The target was a response regulator receiver domain from Rubinisphaera. Domains of this family typically act as phosphorylation-controlled switches in bacterial signalling.

Target sequence: MTLTSRHVVVLEDCDEDFATVKEASTQWSQPVRITRFTQLQPALEAIEQESFEPPVLFLLDLSVPGGSGLELLQAIKKHARLRVIPTVILSTTDNPAEIRSCYKAHANAFHMKEMETPRMVNLVSSIFQYWLGRVRLVDPARNLLRG

The site considered here comprised the target's N-terminal residues Met1 to Thr4, the stretch from Glu48 to Pro54, Ala80 and Arg81, and the largely helical C-terminal segment from Asp139 to Gly147. The binder was a helical minibinder of 94 residues.

Starting design: SARDEILIEEAYAIIRELVREARAGRDDGAERLIAQFKDVVQRASKQLRRYFKYLLEKQIEYAEEELAETGSKNIAKLIRALRRFLEVVEEALA

In silico complex, binder last:
Amino acid sequence: MTLTSRHVVVLEDCDEDFATVKEASTQWSQPVRITRFTQLQPALEAIEQESFEPPVLFLLDLSVPGGSGLELLQAIKKHARLRVIPTVILSTTDNPAEIRSCYKAHANAFHMKEMETPRMVNLVSSIFQYWLGRVRLVDPARNLLRG
Amino acid sequence: SARDEILIEEAYAIIRELVREARAGRDDGAERLIAQFKDVVQRASKQLRRYFKYLLEKQIEYAEEELAETGSKNIAKLIRALRRFLEVVEEALA
């Protein structure tokens, strides 16, 4: 029996924060493959060119070199095939204007990053448990195979 | 875009019919479905063609798992038909 692969795309330029994402992914019971972008523009180009396998989850930091993760969120949610994929925002602040902008752009969730590493790992682990473990995800390839 | 959504739904309908026919043990409509799929692919953007390639590759992977578990001759035929669909997309991307 072969388990379905879990692919997560992450926009995160901070190595320490990314390490917490990797740590949380090892707590998940199935293999998780992570594609990391550290800058806005390469991520935007990757969306437009579809140069990565569609993930089951996007995890976006708003603060990255070259602009805002909000731009990537907007690109994902305007994309005909990617917009159905859960897109979760992690931010160093919970500025009300930023929160409103993300939800208006159709973010699925917005979380403020935790300052302490154990709490940050727990936060990301909770995100994975919910979106990878409890949520029914769109899987057109498997659904179409059933006829 | 709205055009992409229309083409995606057309492709889905064609693939659903292919799967339905194959699971029922029928393959006499396969050439018609390949022609219909080719027409959709020809109207698709390069990005949408890449999506169709990914979709078909995953479908073949899942169908191969089912074949290994069941030994179904109908699934083996479906896999061959899906590979023909994949060839159509790959030629359009070349």
């Amino acid at each position: 029996m072969t388990l379905t692969s879990r692919h997560v795309v992450v926009l995160e330029d901070c190595d320490e924060d990314f390490a917490t994402v990797k740590e949380a992914s090892t707590q998940w019971s199935q293999p998780v493959r992570i594609t990391r972008f550290t800058q806005l523009q390469p991520a935007l180009e990757a969306i437009e060119q579809e140069s990565f396998e569609p993930p089951v989850l996007f995890l976006l930091d708003l603060s990255v070199p070259g602009g805002s993760g909000l731009e990537l969120l907007q690109a994902i949610k305007k994309h005909a095939r990617l917009r159905v994929i859960p897109t979760v925002i992690l931010s160093t602040t919970d500025n009300p204007a930023e929160i409103r902008s993300c939800y208006k752009a159709h973010a699925n969730a917005f979380h403020m990053k935790e300052m302490e590493t154990p709490r940050m790992v727990n936060l990301v682990s909770s995100i994975f448990q919910y979106w990878l473990g409890r949520v029914r995800l769109v899987d057109p390839a498997r659904n179409l195979l059933r006829g | 875009s709205a055009r992409d959504e229309i083409l995606i739904e057309e492709a889905y309908a064609i693939i659903r019919e292919l799967v339905r026919e194959a699971r029922a043990g029928r393959d006499d409509g396969a050439e018609r479905l390949i022609a219909q799929f080719k027409d959709v692919v020809q109207r698709a953007s390069k990005q949408l063609r890449r999506y169709f390639k990914y979709l078909l590759e995953k479908q073949i992977e899942y169908a191969e798992e089912e074949l290994a578990e069941t030994g179904s001759k109908n699934i083996a035929k479906l896999i061959r038909a899906l590979r023909r669909f994949l060839e159509v997309v790959e030629e359009a991307l070349a």

All structures and outcomes described here were computed, and none was tested in the laboratory. Each variant was made from the best design so far and compared with it. The starting design itself could not be placed on the target with any confidence.

## Variant 1: Glu61→Lys

Glu61→Lys, in the binder's third helix, was predicted to be deleterious. The substitution reversed the charge of a long, flexible side chain. Neither design had a reliable position on the target, so no contact could account for the difference, and the starting design was retained.

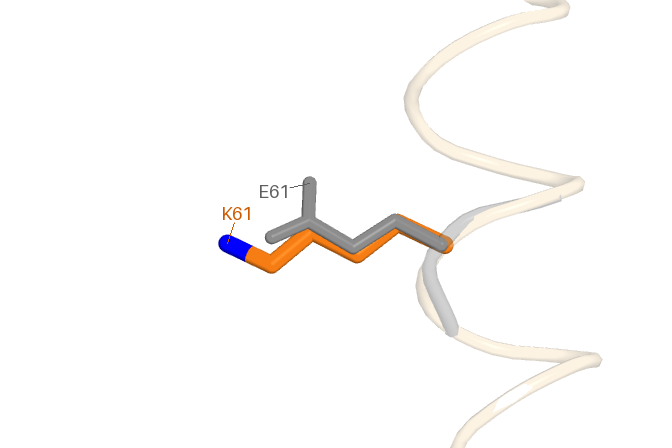
Binder Glu61→Lys, with the old side chain in gray and the new one in orange; target residues are blue in the close-ups, though none is near enough to appear here. Each close-up shows one of several predicted models, with close polar atoms joined by dashes; the text goes by what most predictions agree on, which may be fewer bonds.

## Variant 2: Arg16→Met

Arg16→Met, in the first helix, gave a predicted loss. Methionine kept much of arginine's length while removing its charge and hydrogen-bond donors. The binding mode remained uncertain, leaving the result without a structural explanation.

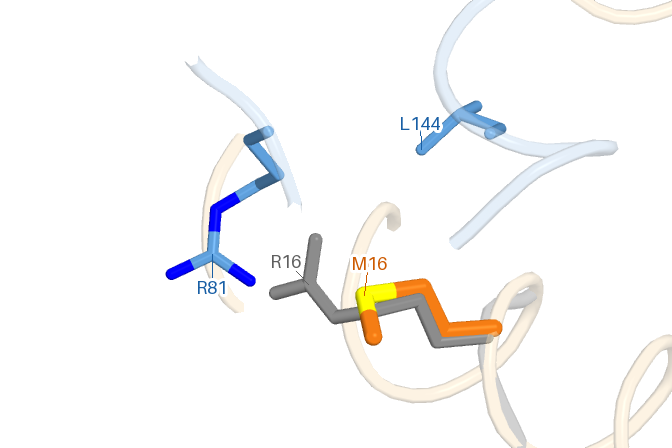
Binder Arg16→Met, shown with target Arg81 and Leu144.

## Variant 3: Tyr12→Arg

With Tyr12→Arg, also in the first helix, the design was a poorer predicted binder. An aromatic ring gave way to a flexible, positively charged chain, but there were no dependable contacts to compare.

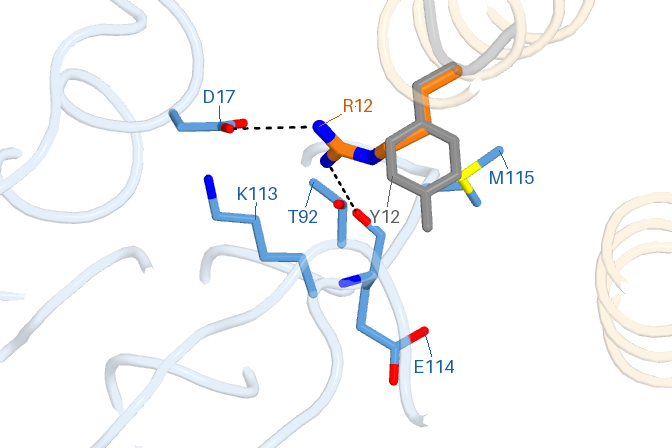
Binder Tyr12→Arg, shown with target Asp17, Thr92, Lys113, Glu114 and Met115.

## Variant 4: Leu48→Ala

The predicted effect of Leu48→Ala, in the third helix, was negative. Alanine suits a helix well but offers much less hydrophobic surface than leucine. With the complex still ill defined, it was unclear whether that missing surface mattered.

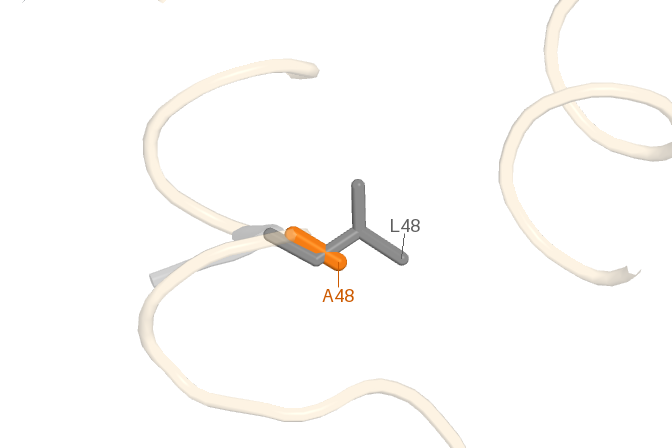
Binder Leu48→Ala, with no target residue close enough to be drawn.

## Variant 5: Glu5→Arg and Leu78→Ile

Glu5→Arg in the first helix and Leu78→Ile in the fourth were together predicted to be deleterious. One reversed a charge, and the other introduced a β-branched side chain, which helices generally accommodate less readily. No convincing complex emerged, and the two effects could not be separated.

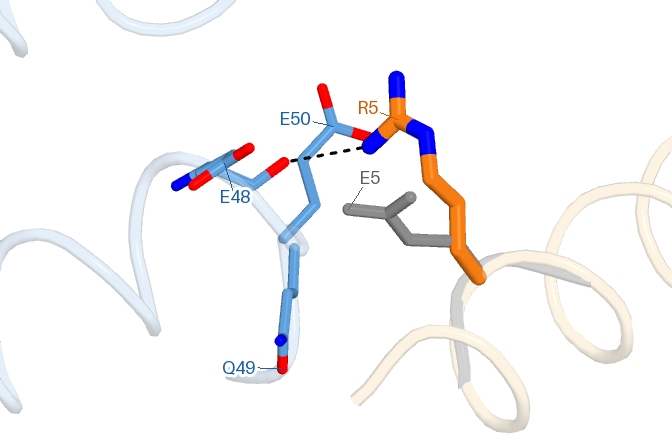
Binder Glu5→Arg, shown with target Glu48, Gln49 and Glu50.

## Variant 6: Tyr12→Ala and Arg50→Asn

Pairing Tyr12→Ala in the first helix with Arg50→Asn in the third produced a predicted loss. Both substitutions shortened large side chains, removing a ring and a positive charge. The binder again had no settled position from which to read a cause.

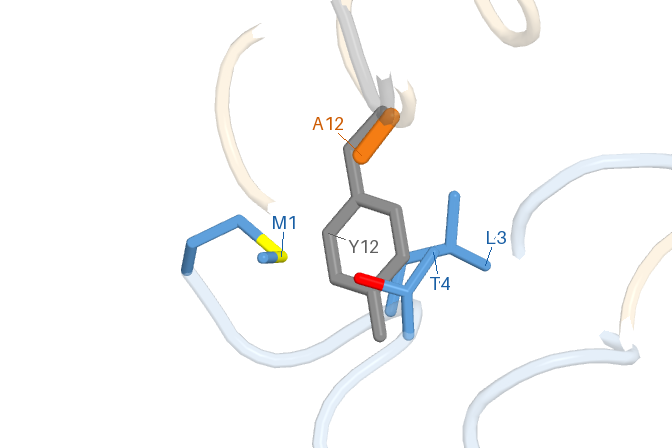
Binder Tyr12→Ala, shown with target Met1, Leu3 and Thr4.

## Variant 7: Tyr51→Glu

Tyr51→Glu, in the third helix, made a poorer predicted binder. It exchanged a broad aromatic surface for a negative charge, although the uncertain placement prevented any link to a particular target residue. The starting design was still the best design so far.

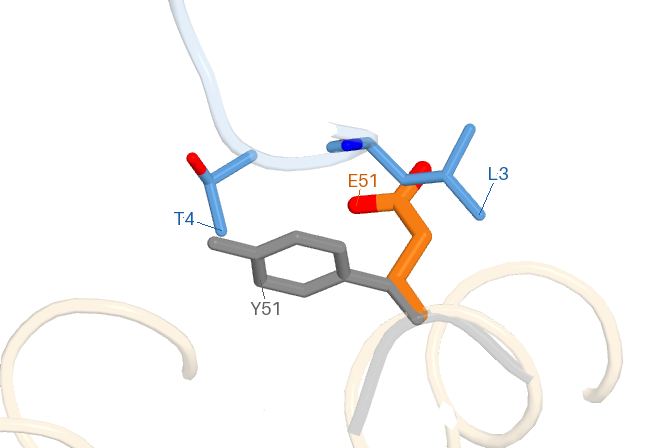
Binder Tyr51→Glu, shown with target Leu3 and Thr4.

## Variant 8: Gln47→Pro

Gln47→Pro, in the third helix, was predicted to be beneficial. The binder now took up a well-defined position, with Pro47 resting against target Gln49 and Glu50. Proline restricts the backbone and is usually best tolerated near the beginning of a helix. It may have steadied the local structure while offering a compact surface to the target. The substitution was carried forward.

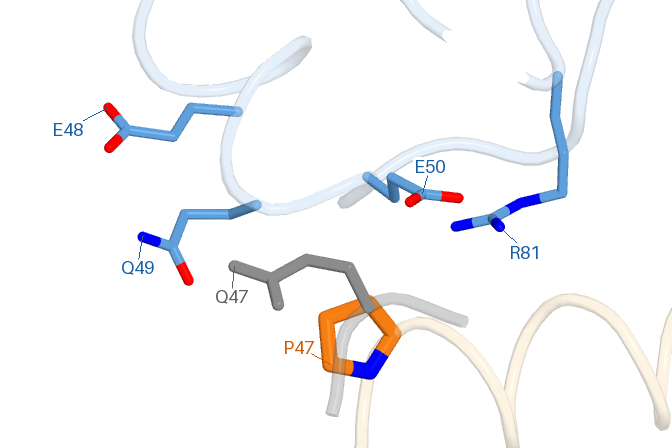
Binder Gln47→Pro, shown with target Glu48, Gln49, Glu50 and Arg81.

## Variant 9: Lys58→Asn

For Lys58→Asn, further along the third helix, the predicted effect was negative. Lys58 had only grazed target Thr4 and Ala141, yet the variant could no longer be placed reliably. Such faint contacts explained little. Asparagine's shorter reach and lower helix propensity may both have contributed, and lysine was kept.

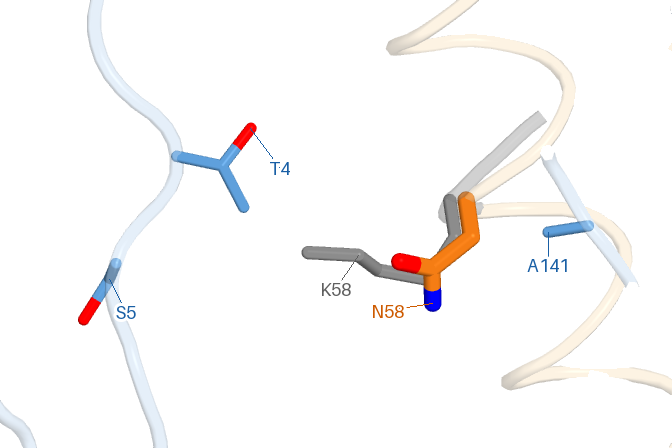
Binder Lys58→Asn, shown with target Thr4, Ser5 and Ala141.

## Variant 10: Ile8→Leu

Ile8→Leu, in the first helix, brought a large predicted gain. Both side chains lay against target Arg81, whose long aliphatic portion can support hydrophobic packing. Elsewhere, binder Tyr51 gained contact with target Pro54, and binder Glu57 no longer sat close to the like charge of target Glu53. A salt bridge between binder Asp4 and target Arg81 disappeared.

Moving the side chain's branch point away from the backbone may have let the binder settle into a better fit, outweighing the lost salt bridge. Leu8 joined Pro47 in the best design so far.

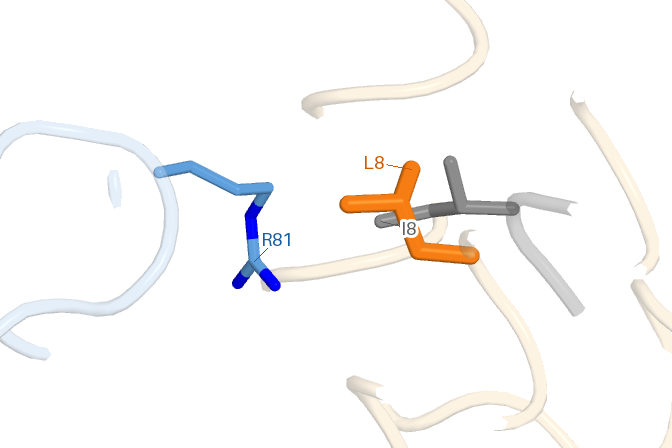
Binder Ile8→Leu, shown with target Arg81.

## Variant 11: Leu8→Phe and Gln59→Met

Leu8→Phe in the first helix, combined with Gln59→Met in the third, yielded a better predicted binder. Phe8 maintained the contact with target Arg81, and an aromatic face is a plausible partner for arginine. Gln59 had lain against target Ala141 and Leu145, whereas Met59 met Ala141 and Leu144.

Methionine probably suited this hydrophobic patch better than a polar amide did. Neither substitution was tested alone, however, so the gain belonged to the pair. Both were carried forward.

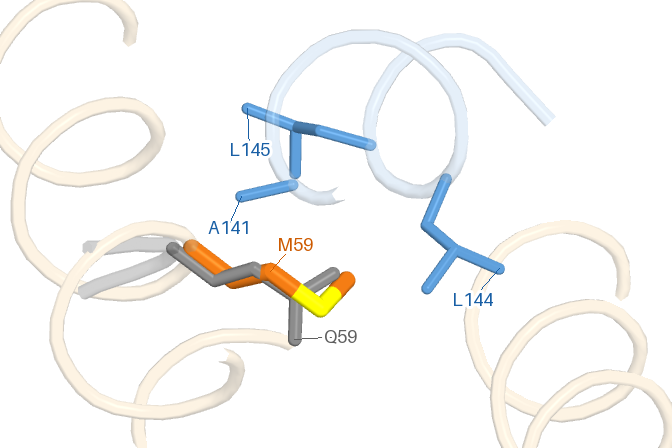
Binder Gln59→Met, shown with target Ala141, Leu144 and Leu145.

## Variant 12: Glu5→Tyr and Arg23→Val

Glu5→Tyr and Arg23→Val, toward opposite ends of the first helix, were predicted to be strongly deleterious together. Glu5 had rested against target Ala80, and Arg23 had formed a hydrogen bond to the backbone of target Leu145. The variant lost its defined position altogether. Tyrosine may have been too bulky, or the short, β-branched valine may have suited its helical site poorly, but the pair did not distinguish these possibilities. Neither was kept.

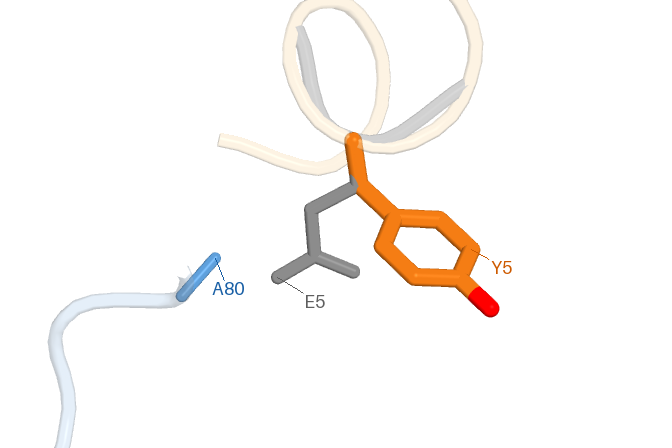
Binder Glu5→Tyr, shown with target Ala80.

## Variant 13: Arg50→Gln

Arg50→Gln, in the third helix, resulted in a predicted loss. Arg50 had donated a hydrogen bond to the backbone of target Gln49, whereas Gln50 only brushed Gln49 and Glu50. Glutamine can also donate hydrogen bonds, but it was probably too short to make this one, and it offered no positive charge near target Glu50. Arginine stayed.

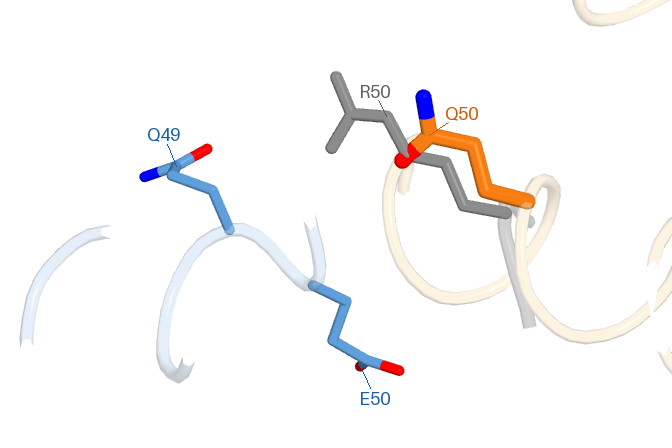
Binder Arg50→Gln, shown with target Gln49 and Glu50.

## Variant 14: Tyr51→Leu

Tyr51→Leu, at the next position in the third helix, gave a much poorer predicted binder. Tyr51 had contacted both target Pro54 and Arg81, and with leucine the binding mode became uncertain. Aromatic rings pack well against both proline and arginine, and the smaller leucine probably could not span the same space. Hydrophobicity alone appeared insufficient here, so tyrosine was retained.

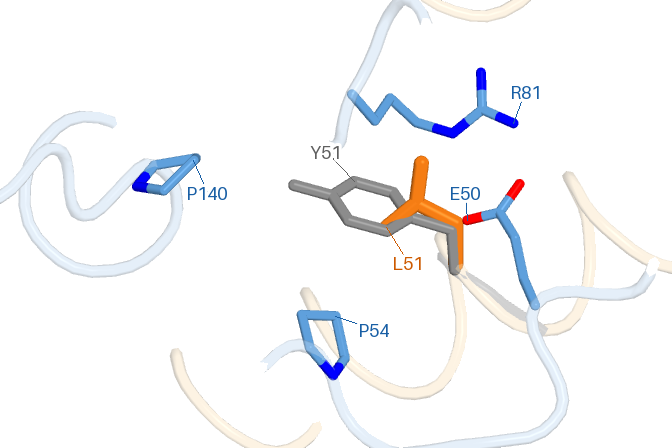
Binder Tyr51→Leu, shown with target Glu50, Pro54, Arg81 and Pro140.

## Variant 15: Tyr54→Phe, Glu61→Lys and Glu69→Arg

The combination of Tyr54→Phe, Glu61→Lys and Glu69→Arg, all in the third helix, had a positive predicted effect. Tyr54 had lain against target Glu53 and Pro54, and Phe54 extended that contact to target Ser51 and Phe52. Lys61 only skimmed target Thr4, as Glu61 had. Arg69 reached target Met1, whereas Glu69 had no consistent partner. In addition, binder Arg50 gained a further hydrogen bond to target Gln49 and contact with Glu50, while binder Lys58 settled against target Ala141.

Losing the hydroxyl may have let the ring sit closer, and the charge reversals may have suited the site's acidic residues, but individual credit could not be assigned. Glu61→Lys alone had been a predicted loss in the starting design, so it either behaved differently here or was outweighed. All three were carried forward.

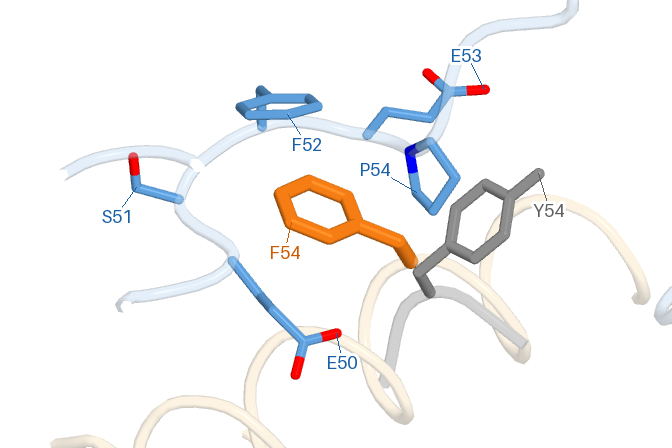
Binder Tyr54→Phe, shown with target Glu50, Ser51, Phe52, Glu53 and Pro54.

## Variant 16: Arg23→Phe

Arg23→Phe, in the first helix, was predicted to be neutral. The hydrogen bond to the backbone of target Leu145 gave way to a glancing contact with that residue, and binder Ala63 also lost its contact with Leu145. The hydrogen bond therefore seemed dispensable, making its removal an unlikely sole cause of the large predicted loss in variant 12. The best design so far kept Arg23.

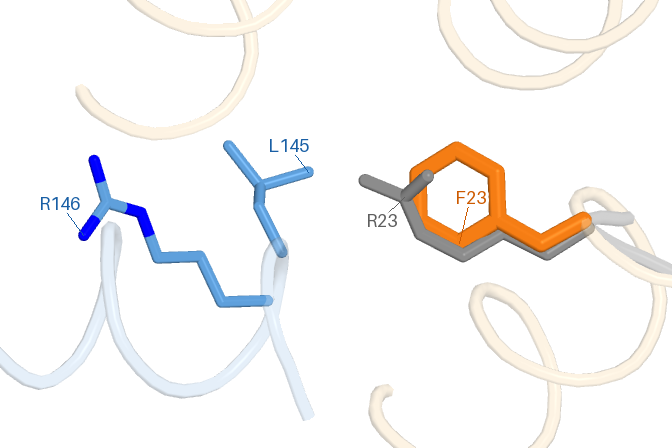
Binder Arg23→Phe, shown with target Leu145 and Arg146.

## Variant 17: Ile15→Lys and Arg50→Lys

Ile15→Lys in the first helix and Arg50→Lys in the third together caused a large predicted loss. Ile15 had packed against target Leu144, while Arg50 had hydrogen-bonded to target Gln49 and lain alongside Glu50. No reliable complex remained. Lys15 probably brought a charge into a hydrophobic contact, and Lys50 preserved the charge of arginine without its broad array of donors. Either could have been responsible, and both were discarded.

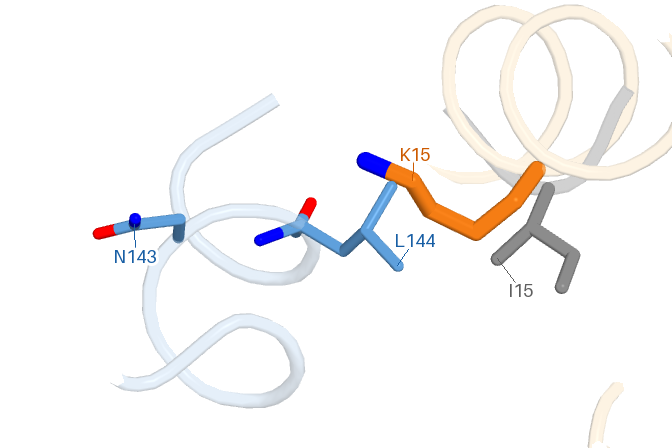
Binder Ile15→Lys, shown with target Asn143 and Leu144.

## Variant 18: Phe52→Met, Lys58→Asn and Arg80→Glu

Phe52→Met and Lys58→Asn in the third helix, with Arg80→Glu in the fourth, were predicted to be deleterious as a set. Binder positions 52 and 80 had no persistent target contact before or after. Asn58 only grazed target Ala141, against which lysine had packed. Binder Arg50 also lost a hydrogen bond to target Gln49 and its contact with Glu50, and binder Phe54 drew away from target Ser51.

The result agreed with the earlier predicted loss for Lys58→Asn alone, although the other substitutions could have acted through the binder's fold or charge. None was kept.

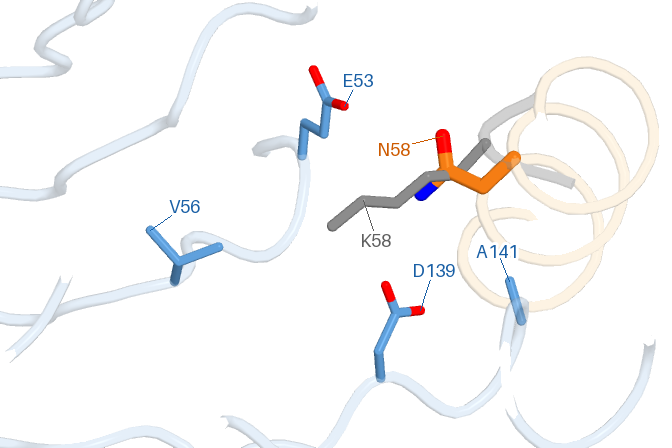
Binder Lys58→Asn, shown with target Glu53, Val56, Asp139 and Ala141.

## The best design and the target's preferences

Variant 15 was the best design overall, a much better predicted binder than the start, with a confidently modelled interface. It carried Ile8→Phe (by way of leucine), Gln47→Pro, Tyr54→Phe, Gln59→Met, Glu61→Lys and Glu69→Arg.

Final design: SARDEILFEEAYAIIRELVREARAGRDDGAERLIAQFKDVVQRASKPLRRYFKFLLEKMIKYAEEELARTGSKNIAKLIRALRRFLEVVEEALA

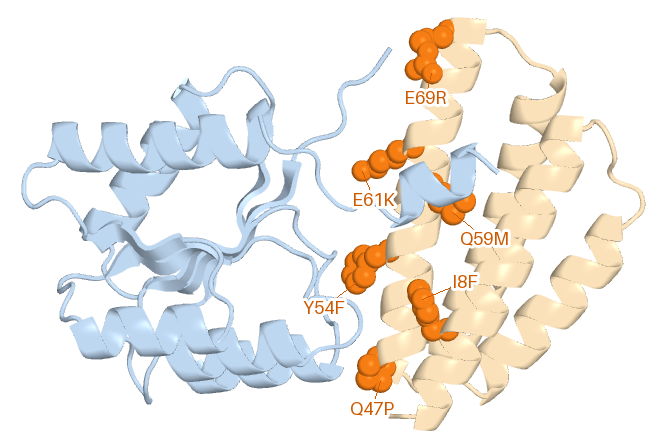
The final complex, with the target in pale blue, the binder in pale orange and the side chains that differ from the start as orange spheres.

The predictions favored a binder whose first and third helices covered the target's C-terminal hydrophobic patch. Binder Tyr12, Ile15 and Arg16 met target Leu144, and binder Val19 and Ala63 met Leu145. Binder Leu55, Met59 and Tyr62 supplied large, mostly nonpolar surfaces around target Ala141, which the long chain of binder Lys58 also reached. Polar contacts bordered this region, with hydrogen bonds from binder Tyr62 to target Asp139, Glu65 to target Thr4, and Arg20 to the backbone of target Gly147. Several of these positions were never varied, so their roles rested on the model alone.

Around target Arg81 and Pro54, the predictions favored aromatic and hydrophobic side chains at binder positions 8, 48, 51 and 54, with the clearest evidence for tyrosine at 51. Beside target Gln49 and Glu50, they favored proline at binder position 47 and arginine at 50, while position 23 tolerated phenylalanine. They argued against giving up the ring at 51, shortening the side chains at 50 or 58 and, less certainly, placing a charge at 15.